# Shaping a minibinder against a YkgJ family cysteine cluster protein

The target is a YkgJ family cysteine cluster protein from Geobacteraceae, possibly one domain of it: MPGLENYRALLERIDELCARTVQQFAGDISCRAGCDACCRHLSVFAVEAAALRAALKSRPPEEADRIRRLAATAPSGRCPLLHEGLCLLYEARPVICRTHGLPLMLTREGEKSIDFCPENFKGLSSIPGSAIIDLERLNTMLAAINALYLQQFPGPERLTMASALALAD

The starting binder has 79 residues: MSARLRRALALWDRAFPATLAYARRTDGILDVDLLMDAMEFFTNSFYYDKKSGELIPLEDDTEKRAEIERRTEAYERAN

The site combines a helical face of the target, including Arg13, Met141 and Leu148, with a strand around Ile127. The binder lays its first two helices against that face and pairs its first strand with the target's.

All structures and effects here come from prediction, with none measured in an experiment. Each step makes substitutions in the parent, the best binder so far, and is compared with it.

## The outer helices and the first loop

What happens when Arg24 to Leu, in the first helix, is paired with Ile29 to Val in the following loop? Predicted affinity is about the same, so the parent stays. Leucine keeps arginine's packing against the target's Leu148 but loses its hydrogen bond to Gln151, which suggests that bond is dispensable. Residue 29 only grazes the target in either form.

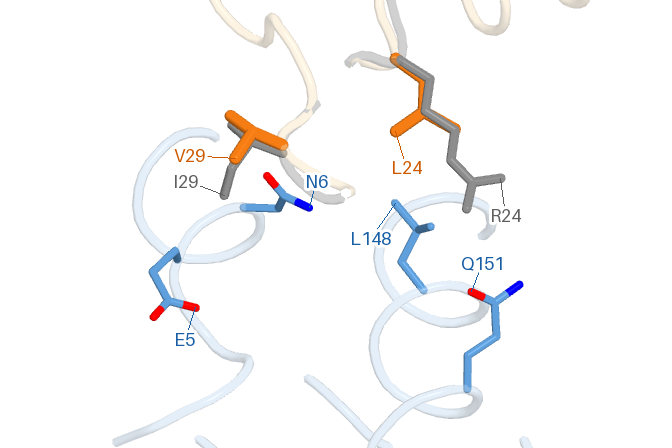
Arg24 to Leu and Ile29 to Val near the target's Asn6, Leu148 and Gln151, with old side chains gray, new ones orange and target residues blue. Only one of the repeated predictions is pictured each time, with dashes for its possible hydrogen bonds; the text goes by what most predictions agree on, which may be fewer bonds.

What about Ala8 to Leu in the first helix, with Thr72 to Val in the third? The modelled interface improves, and this design becomes the parent. Neither new side chain touches the target steadily. Elsewhere, the binder's Met39 and Leu55 gain packing on the target's Met141 and Met105, while salt bridges to the target's Glu111 and Lys112 disappear. The benefit may be indirect, and neither substitution can take sole credit.

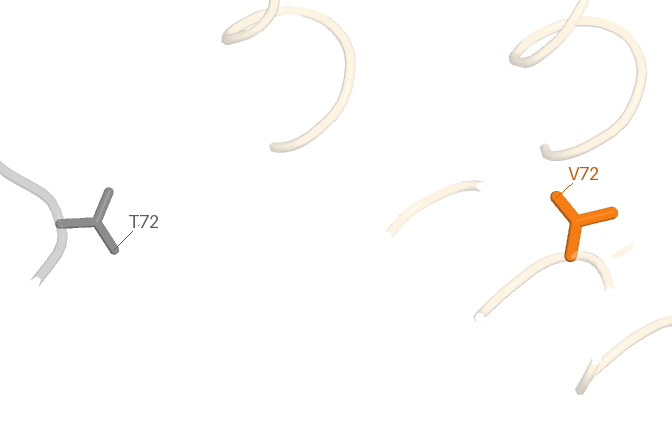
Thr72 to Val, with the old binder laid onto the new pose and no target residue close enough to draw.

How does Pro17 to Ala, within the first helix, fare? It is predicted to improve binding and is carried forward. Neither residue makes steady target contact, but proline disrupts helical hydrogen bonding, so alanine may let the helix settle differently. The binder's Trp12 gains packing on the target's Thr140 and Met141, and Phe16 reaches Ala144. Meanwhile, a hydrogen bond to the target's Asp134 and a salt bridge to Arg137 are lost.

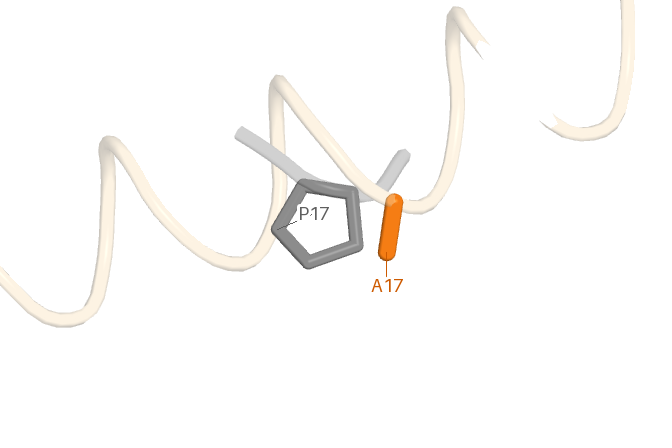
Pro17 to Ala, with the old binder superimposed on the new pose and no target residue near enough to show.

## The second helix and the paired strand

Does it matter if Glu40 to Ala, in the second helix, accompanies Asp49 to Leu in the strand? The predicted effect is neutral, and the parent is kept. Alanine gives up salt bridges to the target's Arg13 and Arg20, plus packing on Leu17. The binder's Asp33 and Asp37 also pair with Arg13, perhaps cushioning the loss. Residue 49 remains peripheral.

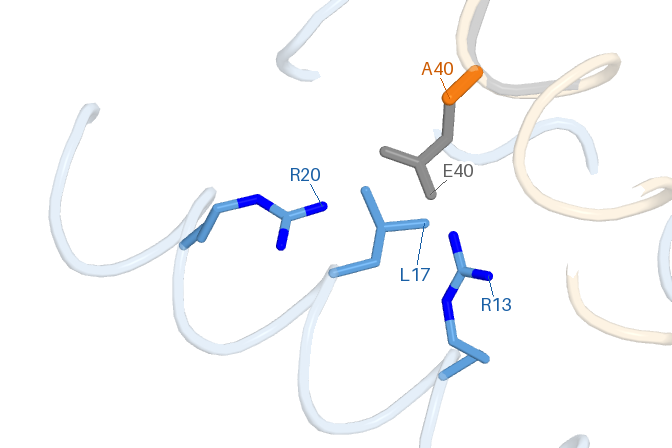
Glu40 to Ala beside the target's Arg13, Leu17 and Arg20.

What does Tyr48 to Ala do to the strand? The modelled interface holds level, leaving the parent in place. Packing on the target's Ile114 and Ile127 goes, but the backbone hydrogen bond to Ile127 survives. Backbone pairing may matter more here than the ring.

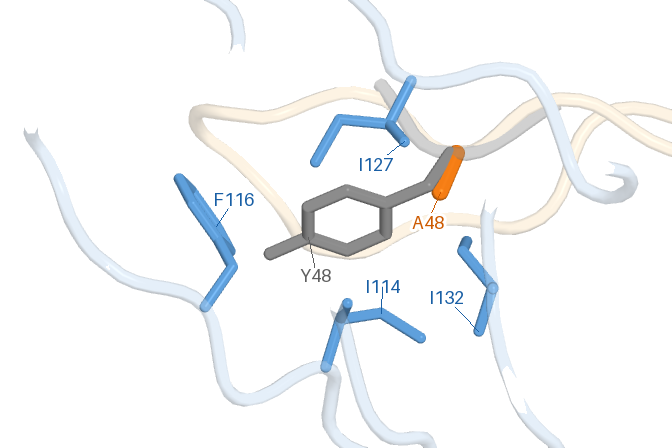
Tyr48 to Ala among the target's Ile114, Phe116, Ile127 and Ile132.

And Phe46 to Leu, along the same strand? Predicted affinity hardly moves, so it is not adopted. Leucine loses packing on the target's Gly129 but keeps the backbone bond to it and still meets Met105. A smaller hydrophobic side chain seems sufficient.

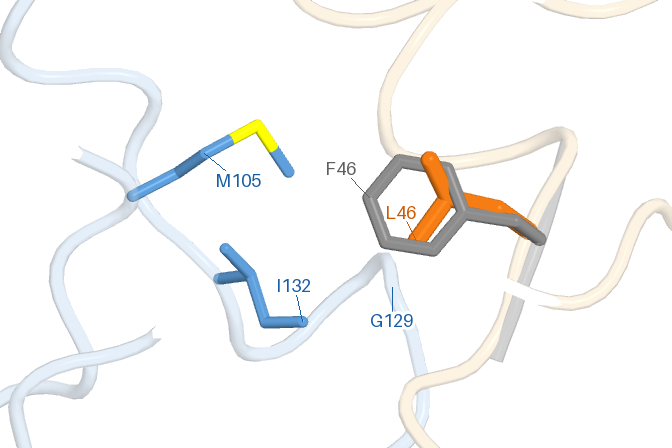
Phe46 to Leu near the target's Met105, Gly129 and Ile132.

## Across the helical face

What follows from Leu30 to Thr in the loop and Asp33 to Trp in the second helix? The pair is computed to be neutral and is set aside. Threonine packs on the target's Asn6 and Leu148 instead of Ile145. Tryptophan trades a salt bridge with the target's Arg13 for packing on Glu12 and Arg13. Both positions keep their backbone hydrogen bonds, which may explain the tolerance.

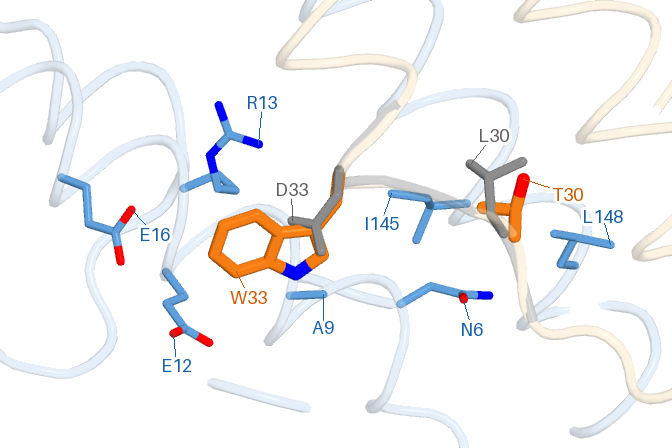
Leu30 to Thr and Asp33 to Trp, with the target's Asn6, Glu12, Arg13, Ile145 and Leu148.

How do Met39 to Tyr in the second helix and Tyr47 to Leu in the strand compare? Predicted binding matches that of the parent, which stays. Tyr39 keeps methionine's packing on the target's Asp134, Arg137 and Leu138, adding Leu17 and a hydrogen bond to the Asp134 backbone. Leu47 retains the target's Ser126 and adds Pro128. These extra contacts bring no evident advantage.

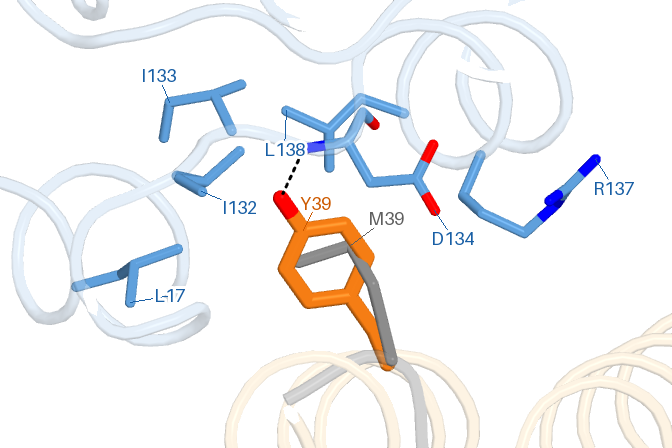
Met39 to Tyr beside the target's Leu17, Asp134, Arg137 and Leu138.

What comes of Trp12 to Phe in the first helix, with Leu55 to Phe in the second strand? The predicted effect is negligible, and neither is retained. The smaller ring at 12 keeps the target's Arg137 and Met141 but loses Thr140. Phe55 packs on the target's Met105, Lys112 and Ile114, where leucine made only glancing contact. Loss and gain could be cancelling.

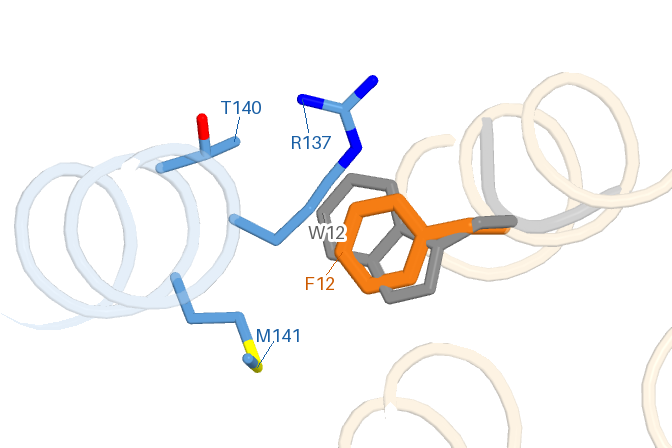
Trp12 to Phe against the target's Arg137, Thr140 and Met141.

Does Met36 to Leu, in the middle of the second helix, make a difference? Predicted affinity is essentially unchanged, as is the parent. Methionine reaches the target's Arg13, Ile14, Leu138 and Met141, whereas the shorter leucine keeps only Arg13 and Met141. This largely hydrophobic patch apparently tolerates incomplete filling.

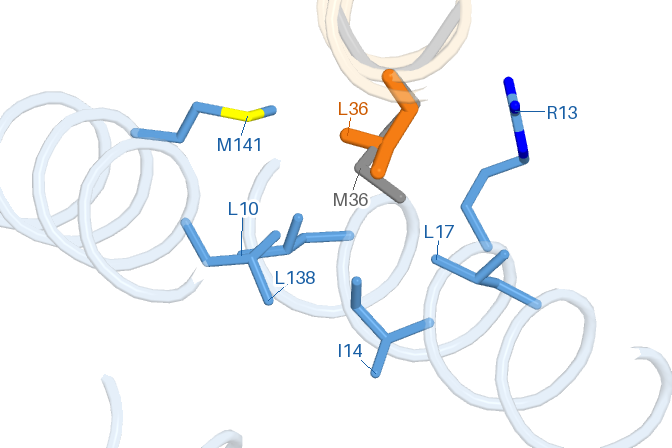
Met36 to Leu facing the target's Arg13, Ile14, Leu138 and Met141.

## Around the first loop

What if Leu30 to His is combined with Thr43 to Val in the second helix? The modelled interface is no better or worse, and the parent remains. Histidine shifts the packing from the target's Ile145 to Leu148 and preserves the backbone bond to Asn6. Valine rests on the target's Gly129, which threonine only brushed.

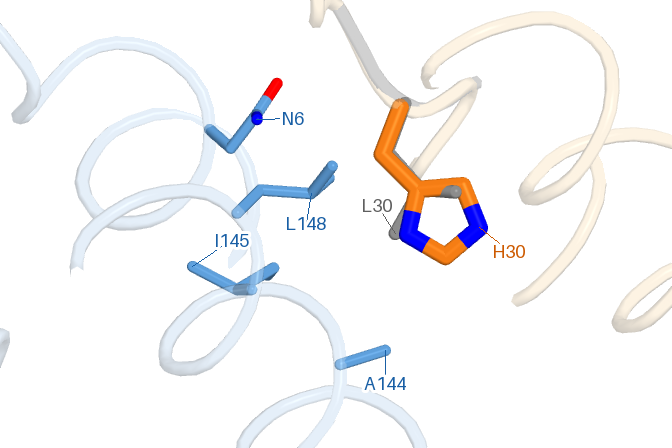
Leu30 to His near the target's Asn6, Ile145 and Leu148.

How does the first helix respond to Ala23 to Gly? The change is computed to be neutral and is not kept. Alanine's methyl group only skims the target's Leu148, so glycine has little contact to lose.

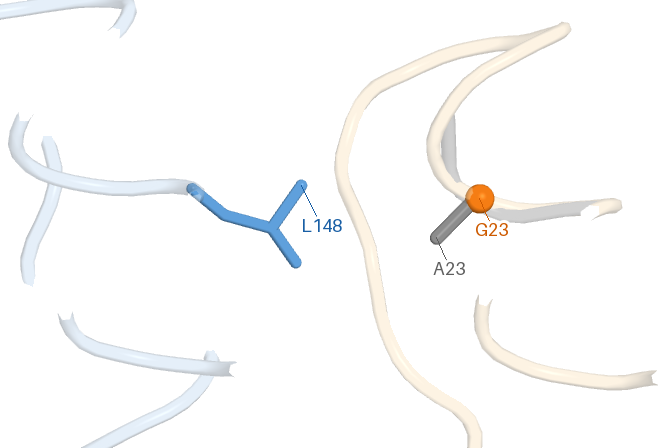
Ala23 to Gly beside the target's Leu148.

And what of Leu30 to Ile on its own? Predicted affinity stays level, so leucine remains. Like threonine, isoleucine packs on the target's Asn6 and Leu148 instead of Ile145. Every variant tried here keeps the backbone bond to Asn6, suggesting that the loop's placement matters more than this side chain.

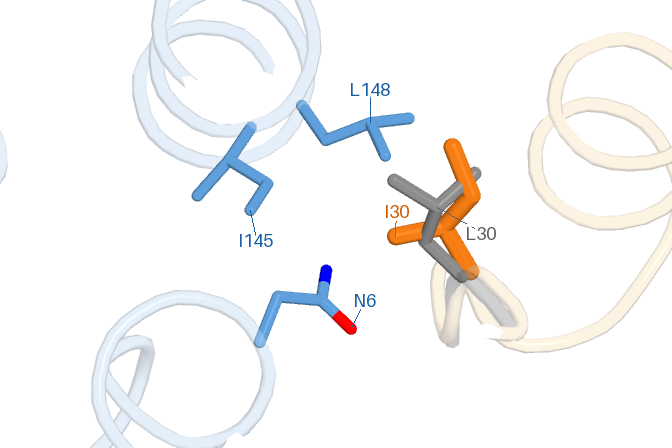
Leu30 to Ile with the target's Asn6, Ile145 and Leu148.

## Along the second helix

What is the result of Ile29 to Thr together with Met39 to Leu? The pair is predicted to impair binding and is dropped. Local contacts do not explain it: residue 29 stays marginal, and Leu39 still packs on the target's Asp134, Arg137 and Leu138. However, the binder's Trp12 loses the target's Thr140 and Met141, and Phe16 loses Ala144, reversing gains that came with Ala17. The first helix may have shifted, though neither substitution can be singled out.

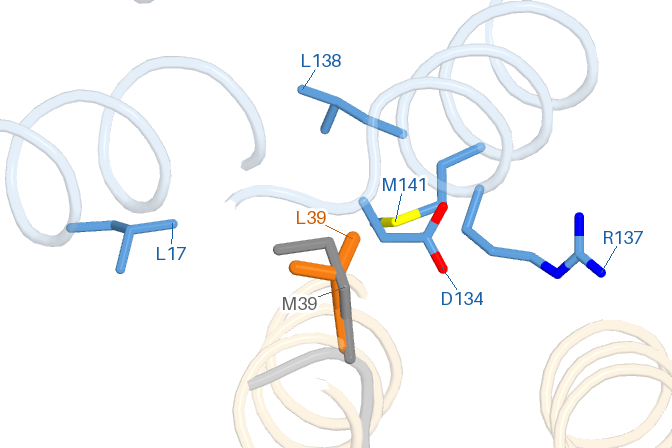
Met39 to Leu near the target's Asp134, Arg137, Leu138 and Met141.

Where do Leu35 to Arg and, in the strand, Asp49 to Glu lead? Predicted binding is much the same, and the parent is retained. Arginine packs on the target's Met141 as leucine did, plausibly through the nonpolar stretch of its side chain. Glu49, like aspartate, only skirts the target's Ser125 and Ser126.

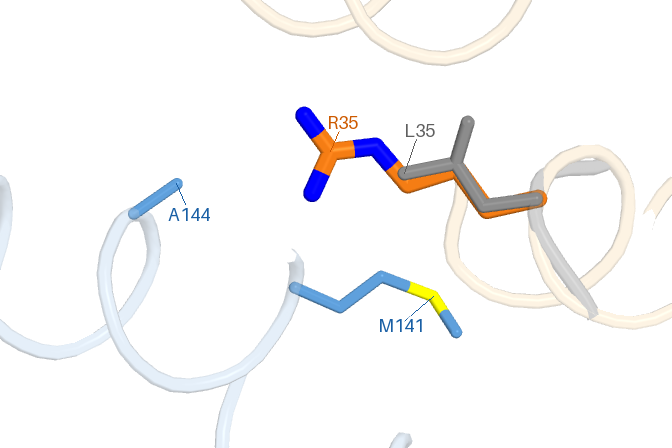
Leu35 to Arg beside the target's Met141 and Ala144.

What does Met36 to Phe do? The predicted effect is neutral, so methionine stays. The ring keeps the target's Arg13, Ile14 and Leu138 and adds Leu10 and Leu17, but loses Met141. As with leucine, the patch seems to accept a different hydrophobic shape without rewarding it.

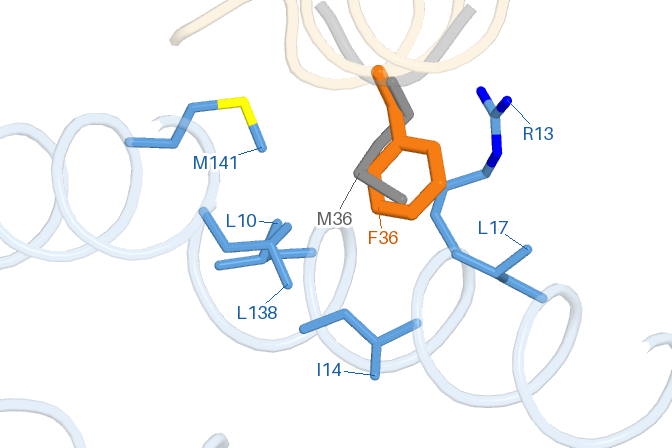
Met36 to Phe among the target's Leu10, Arg13, Ile14, Leu17, Leu138 and Met141.

## What this target wants

The best design carries Ala8 to Leu, Thr72 to Val and Pro17 to Ala. Its modelled interface is confident and far better than the starting one: MSARLRRLLALWDRAFAATLAYARRTDGILDVDLLMDAMEFFTNSFYYDKKSGELIPLEDDTEKRAEIERRVEAYERAN

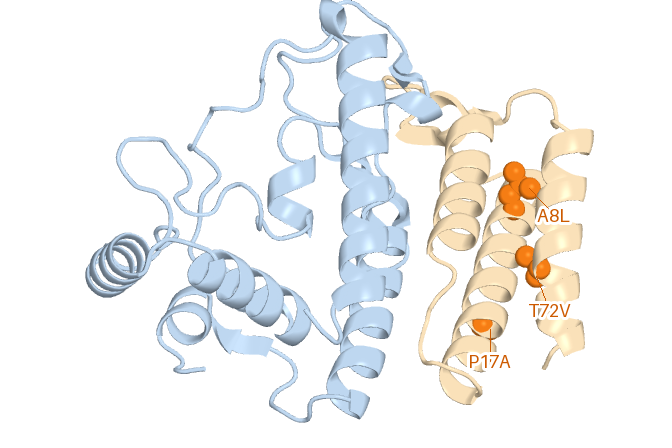
The final complex, with the target pale blue, the binder pale orange and side chains that differ from the start as orange spheres.

The predictions favor hydrophobic coverage of the target's helical face. The binder's Trp12, Phe16 and Leu20 span the target's surface from Arg137 to Leu148, while Val32, Leu35, Met36 and Met39 pack around Leu10, Ile14, Leu138 and Met141. Position 36 accepts methionine, leucine or phenylalanine. The binder's acidic Asp33, Asp37 and Glu40 complement the target's Arg13 and Arg20, although designs lacking either Asp33 or Glu40 fare similarly.

Backbone hydrogen bonds link binder positions 28 and 30 to the target's Asn6, and positions 46, 48 and 50 to Gly129, Ile127 and Ser125. With those bonds intact, the side chains at 30, 46 and 48 have latitude.

The predictions argue against proline at 17 and against combining Thr29 with Leu39, and extra contacts alone earn little. The computed gains come from residues without steady target contact, so the positions that may set how the helices sit deserve as much attention as those touching the target.